The target is a competence/damage-inducible domain protein: MKLRLPHAPYIGNKIALDLSNCGFVSLLHGIEGISKVAQNFIEEDIKEEMKIEEKAREILEENLDEIEFMRADEHQLFWKIKHKLAENEGFILNWEDRYNHLAHKILDELYEEDLIEYSTSETRVKNVIFKAIDGYIKIYNEIEDVVNEKISNYKRKIVFGSEEYDLIFDRLYQEELKKKGFL

The starting design is a 66-residue minibinder: NNMTPEERASFMDVQTVYLANPDQDLPDISLRKLLAGYREYREQKGLEPHEVSVDEFMEWLKEKFR

The predicted pose of the binder on its target:
């Protein structure tokens, strides 16, 4: 399960809502600023992985003839190169460690910008943020399945991949997120 | 190419480190030259594929090409 850029606004909103509702965090300037900070950090985390994958792909392409001559497993080499590049740049690929680290970065920024105050341990507040990220990762495939099933049950056939399909999908996807407490 | 499964796995690790090179001191050579150097290193040190340390090989490679 891998986060994508379109997920970031929804996770940002969930983080802000969960912080507002946890009972031990005070929001000094409302929800919008918190949601935006969280969204930006999540987007940068996703973009960093995308850059690493693109670099790994470029390395393979630059050496493709010799890799093929040596009969190297290109798929295995891609993943090994990606992991080595991530290690070199300090990008955490382990899912739990990655998102705990991201949650710490978000918390530090929220505190430094005076967006929140809290009367409990830093770890407890960070875990509110981590659980919001974890919760979204665990449910987005379920939501996609529900939305696609709803569209398939329309009396009028809507062509998968059409502009109309995508617009209806986005609207229904947001409605499902709202039902699950992410909006 | 005439690599055994053991050599292929060991050299995969060498290739990975070389291609993802964070160290600007590694020589700019082809993968074929890298394989030849890897085999020369193993022969000089009397190493089986599983005994090769990638870090030690890279240090040896730097000295070979200055």
């Amino acid at each position: 399960m891998k986060l994508r850029l379109p997920h970031a606004p929804y996770i940002g909103n969930k983080i802000a809502l969960d912080l507002s509702n946890c009972g031990f965090v005070s929001l000094l300037h409302g929800i919008e600023g918190i949601s935006k900070v969280a969204q930006n950090f999540i987007e940068e985390d996703i973009k960093e992985e995308m850059k690493i994958e693109e670099k790994a792909r470029e390395i393979l392409e630059e050496n493709l003839d010799e890799i093929e001559f040596m009969r190297a497993d290109e798929h295995q080499l891609f993943w090994k190169i990606k992991h080595k590049l991530a290690e070199n740049e300090g990008f955490i690929l382990n899912w739990e460690d990655r998102y705990n680290h991201l949650a710490h970065k978000i918390l530090d920024e929220l505190y430094e910008e005076d967006l929140i105050e809290y009367s409990t341990s830093e770890t407890r507040v960070k875990n509110v943020i981590f659980k919001a990220i974890d919760g979204y990762i665990k449910i987005y495939n379920e939501i996609e399945d529900v939305v696609n099933e709803k569209i398939s049950n329309y009396k009028r056939k809507i062509v998968f991949g059409s502009e109309e399909y995508d617009l209806i999908f986005d609207r229904l996807y947001q409605e499902e997120l709202k039902k699950k407490g992410f909006l | 190419n005439n690599m055994t499964p053991e050599e292929r796995a060991s050299f995969m690790d060498v290739q990975t480190v070389y291609l993802a090179n964070p160290d600007q001191d590694l020589p700019d050579i082809s993968l074929r030259k890298l394989l030849a150097g890897y085999r020369e290193y193993r022969e000089q040190k009397g190493l089986e594929p599983h005994e090769v340390s990638v870090d030690e090989f890279m240090e040896w490679l730097k000295e070979k090409f200055r």

The site spans two target helices and the loop between them. The binder's first helix lays M12, T16, L19 and A20 along a surface that includes target L77, K80, I81, K84 and L85, while binder D13 forms a salt bridge with target K80. Binder F11, L31, R32 and L35 gather around target M70, and binder R8 hydrogen-bonds to the backbone of target M70 and R71.

All structures and outcomes here are computed predictions, not measurements. Each variant is made from the baseline, the best design so far, and edits always name binder residues.

## Variant 1

The set R8M, D13S, L31V and R32H yields a much looser predicted binder. Methionine cannot replace R8's side-chain hydrogen bonds, and serine has no charge to pair with target K80. The other edits alter residues lying against target M70. No reliable complex emerges, so any of these changes could be responsible. The starting design remains the baseline.

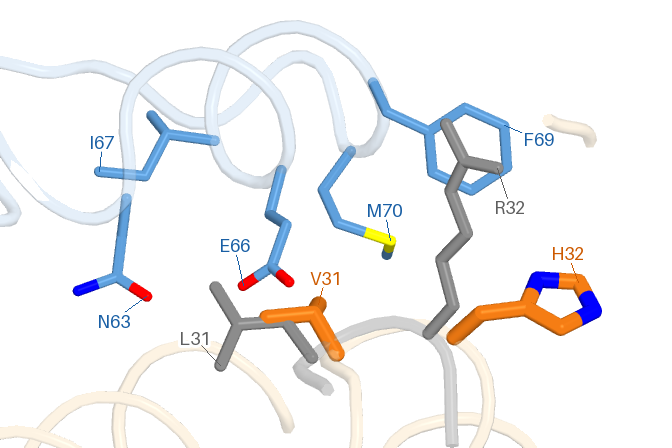
L31V and R32H near target E66, F69 and M70, with old side chains gray, new ones orange and target residues blue. These views use one predicted model apiece and draw its polar contacts as dashes; the discussion ignores those that don't recur across predictions.

## Variant 2

Per the model, binding after Q24K and Q44E moves neither up nor down to any clear degree. Position 24, in a binder loop, and position 44, in its second helix, make no steady target contact before or after, which may explain why the new charges matter little. Neither edit is kept.

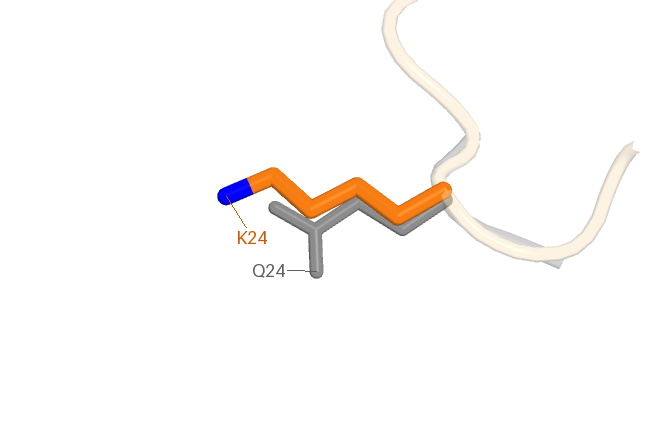
Q24K, with no target residue close enough to be drawn.

## Variant 3

With N1Q and M12Y, predicted engagement of the target wanes. In the baseline, binder N1 rests on target M70, and binder M12 lies against target Q76, L77 and K80. A rigid tyrosine ring may fit there less well than flexible methionine, but the variant's placement is uncertain and the edits are not separated. Both are dropped.

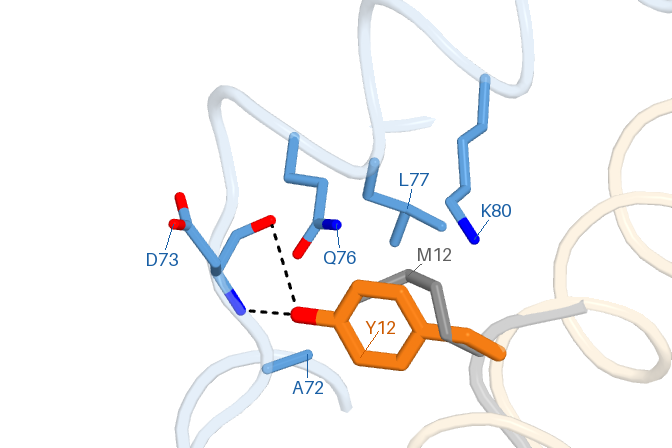
M12Y beside target Q76, L77 and K80.

## Variant 4

The M3Q, R8K, V17E and A20I variant is predicted to be a far worse binder than the baseline. Lysine offers fewer hydrogen-bonding options than R8, and isoleucine adds bulk where A20 meets target K84 and L85. Binder M3 and V17 only graze the target beforehand. Without a dependable structure these explanations stay tentative, and the baseline stands.

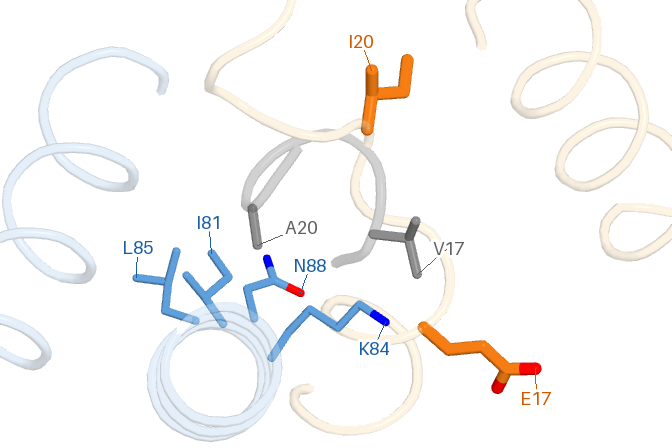
A20I and V17E laid onto the earlier design's pose, near target K84, L85 and N88.

## Variant 5

As I read the prediction, Q15M with N21D is a gain for binding. Both sit in the first helix. Binder M15, like the glutamine before it, only brushes target M70 and A72, while D21 begins to graze target N88. Elsewhere, binder M12 gains contact with target A72, R8 loses its packing against target R71, and R32 loses a backbone hydrogen bond to target E66.

Methionine may suit the nonpolar surroundings, and aspartate the nearby target K84, though such light contacts do not settle the cause. This becomes the baseline.

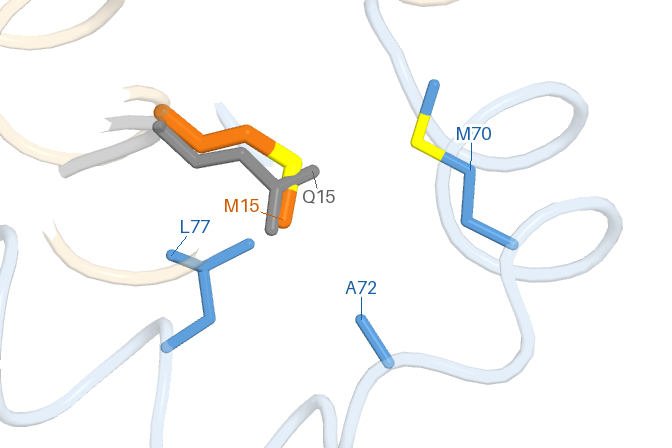
Q15M near target M70, A72 and L77.

## Variant 6

Together, M12L, T16A, P22Q and Q24K seem to enhance predicted affinity. Binder L12 keeps methionine's contacts with target L77 and K80 and trades target A72 for Q76. The smaller A16 still meets target K80 and I81. In the binder's loop, Q22 barely reaches the target and K24 has no steady partner.

Binder L19 gains contact with target N63, although M3 and L31 lose packing against target M70 and A20 loses a backbone hydrogen bond to target N88. Alanine favors helices more than threonine does, which may contribute. All four edits are carried forward.

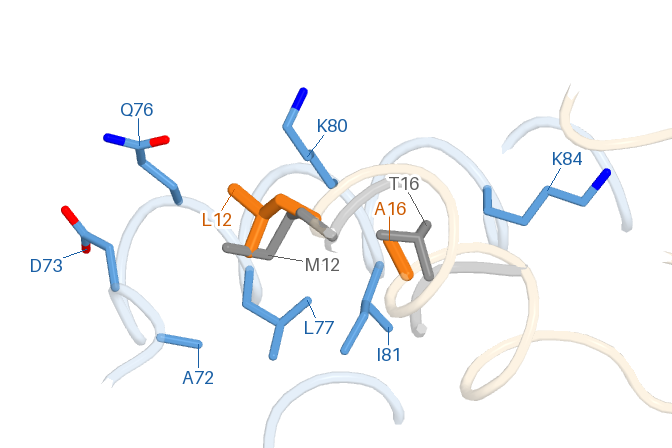
M12L and T16A beside target Q76, L77, K80 and I81.

## Variant 7

Applying N1K, F11W, L12F and L19A yields a far looser binder in the model, with no trustworthy placement. Larger aromatic groups replace F11, on target M70, and L12, on target L77 and its neighbors. Alanine removes most of the side chain that reaches target N63 and I81. Crowding and lost packing are both plausible, and the edits are discarded.

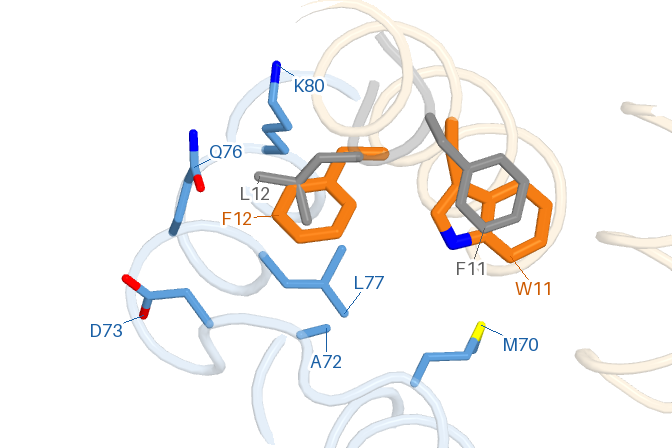
L12F and F11W near target M70, Q76, L77 and K80.

## Variant 8

Computed binding after L12V, M15T, S30H and R32I moves sharply downward. Binder V12 no longer reaches target L77, though T15 now does. Binder H30 gains a hydrogen bond to target E66, I32 retains contact with target F69, and further packing appears elsewhere.

The contacts alone therefore explain little. Valine, threonine and isoleucine all branch at the beta carbon and may destabilize the helices they occupy. The baseline is unchanged.

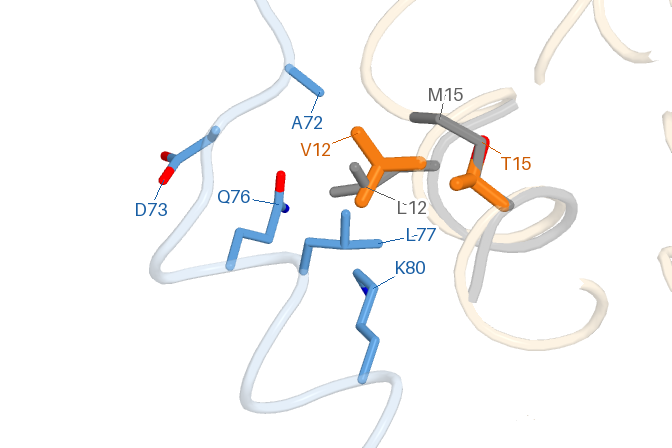
L12V and M15T near target A72, Q76, L77 and K80.

## Variant 9

With F11V, L19I, S30N and R32F, modelled engagement falls steeply. Valine at 11 scarcely reaches target M70, against which phenylalanine sits, and binder A20 loses target L85. Binder I19 trades target N63 for I59 and L77, while N30 loses a faint contact with target E66. Binder F32 and M15 add packing, which apparently cannot compensate. Nothing is kept.

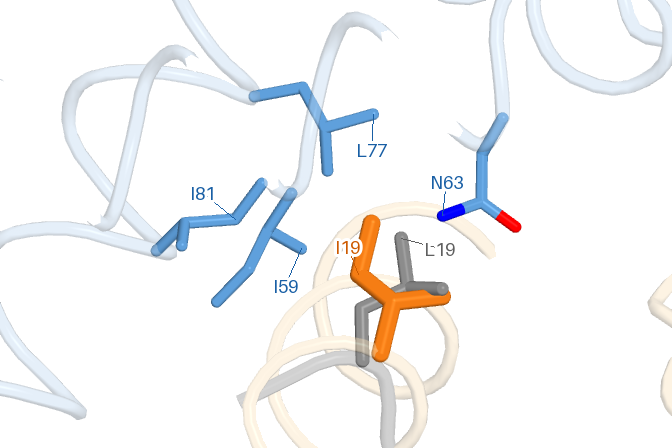
L19I among target I59, N63, L77 and I81.

## Variant 10

The M3L, L12Y, A16I and D21N variant is expected to bind far worse than the baseline. Tyrosine at 12 again accompanies a loss, and isoleucine may crowd the place where A16 meets target K80 and I81. Binder M3 and D21 have little or no contact beforehand. The complex is too uncertain to confirm a clash, and the baseline holds.

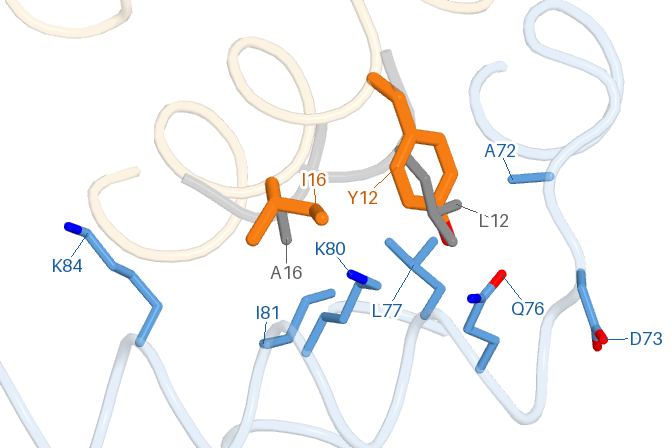
L12Y and A16I near target Q76, L77, K80 and I81.

## Variant 11

I read L12Y, D13E, R32S and K33E as a large predicted loss for binding. Besides the tyrosine, glutamate lengthens the side chain that pairs with target K80, and serine shortens the one resting on target F69. Binder K33 has no steady partner to lose. No convincing arrangement is found to distinguish these effects, and the edits are set aside.

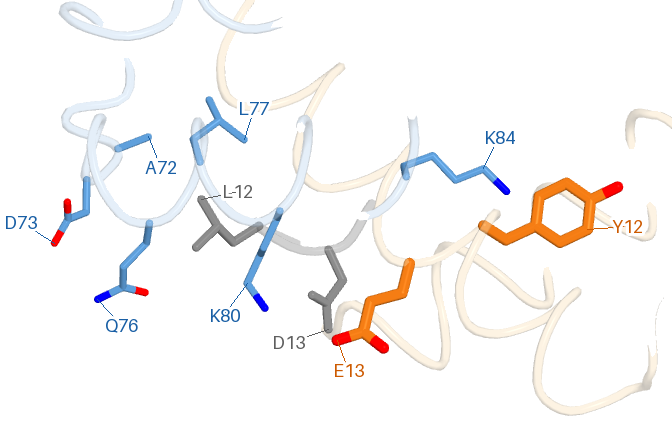
L12Y and D13E laid onto the earlier design's pose, near target Q76, L77 and K80.

## Variant 12

Combined, N1S, A16I, A20Y and Q22E seem to diminish predicted affinity greatly. Binder A16 and A20 lie a helical turn apart, facing target K80, I81, K84 and L85, whereas N1 and Q22 only skim the target. Enlarging both alanines could hold the helices apart, although no reliable structure shows this. The baseline stays.

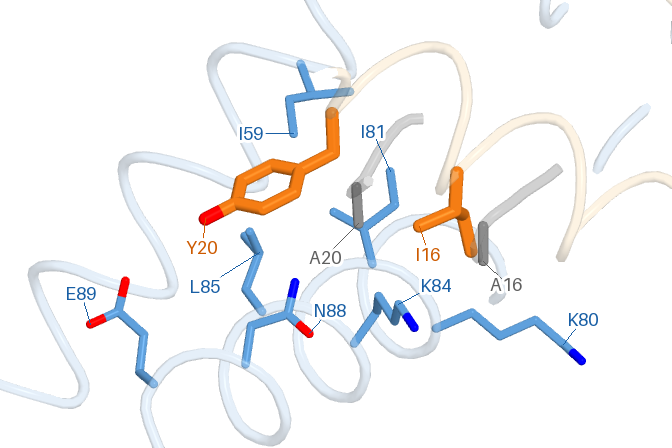
A20Y and A16I near target K80, I81, K84 and L85.

## Variant 13

Introducing D25G, D28N, R32K and G37Y yields a tighter predicted binder. Loop positions 25 and 28 and second-helix position 37 make no steady target contact before or after, and K32 touches target F69 more lightly than arginine does. The gains lie elsewhere: binder M15 now meets target M70, and L31 meets target I67 and M70.

The effect may be indirect, through a shifted loop or less negative charge near target E66. These edits enter the baseline.

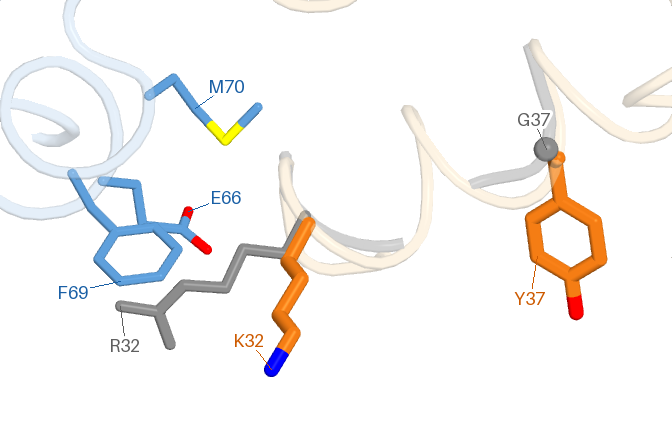
R32K and G37Y with target E66, F69 and M70.

## Variant 14

Per the model, binding after R8E, L12Q, L19Y and L31Y drops a long way. Glutamate would relieve R8's like-charge proximity to target R71, but cannot donate its hydrogen bonds. Glutamine makes position 12 polar, and tyrosines replace leucines fitted against target I81 and M70. With the placement uncertain, each is a possible cause, and none is retained.

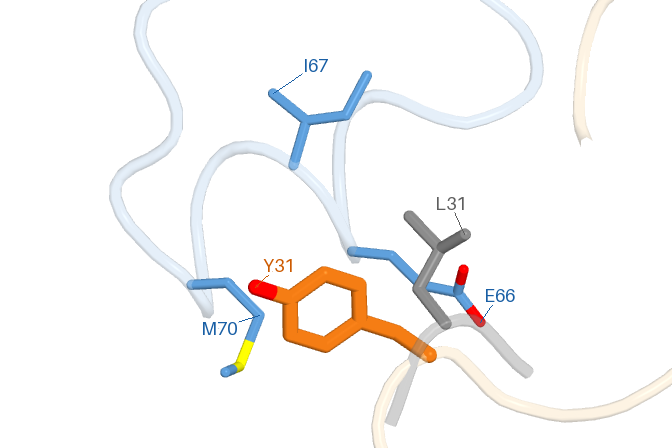
L31Y beside target E66, I67 and M70.

## Variant 15

With L12V and L19V, predicted engagement weakens greatly. Binder V12 keeps target K80 but loses Q76 and L77, while V19 keeps target I81 and trades N63 for I59. Binder L31 and L35 lose contact with target I67 and M70 respectively, though M3, R8 and M15 gain packing. Both edits preserve hydrophobicity, so leucine's reach or helix preference probably matters at one or both positions. The leucines stay.

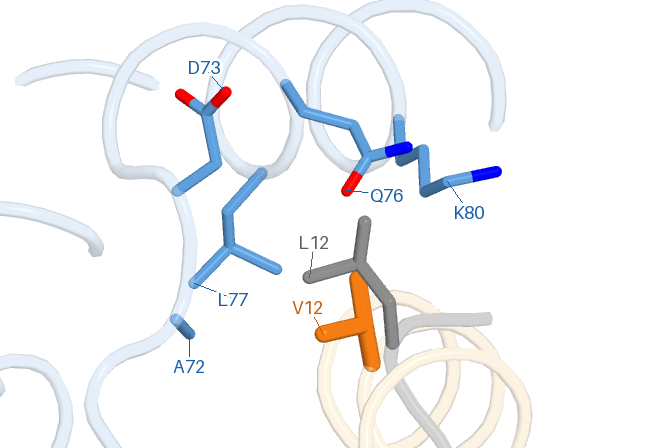
L12V near target Q76, L77 and K80.

## What the target wants

The best design is variant 13, predicted to bind far better than the start: NNMTPEERASFLDVMAVYLADQDKGLPNISLKKLLAYYREYREQKGLEPHEVSVDEFMEWLKEKFR

It carries M12L, Q15M, T16A, N21D, P22Q, Q24K, D25G, D28N, R32K and G37Y.

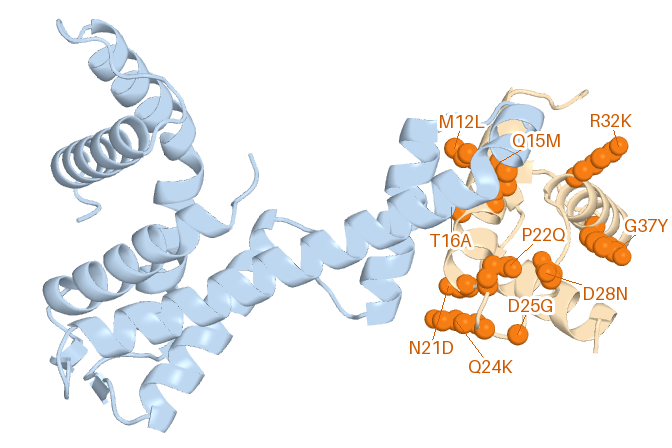
The final complex, with the target pale blue, the binder pale orange and side chains that differ from the start as orange spheres.

The predictions favor a first helix with leucines at 12 and 19 and alanines at 16 and 20, facing the target from Q76 to L85. They also favor a nonpolar cluster of binder F11, M15, L31 and L35 around target M70.

Polar contacts border this core. Binder R8 hydrogen-bonds to the backbone of target M70 and R71, and L31 makes a backbone hydrogen bond to target E66. Binder D13 and D21 form salt bridges with target K80 and K84 respectively, and D21 and K24 hydrogen-bond to target N88.

The predictions disfavor variants with aromatic residues, valine or glutamine at 12, bulk at 16 or 20, or the replacements tried for R8, F11, D13, L19 and L31. Because every variant combines edits, each preference at a single position remains an inference.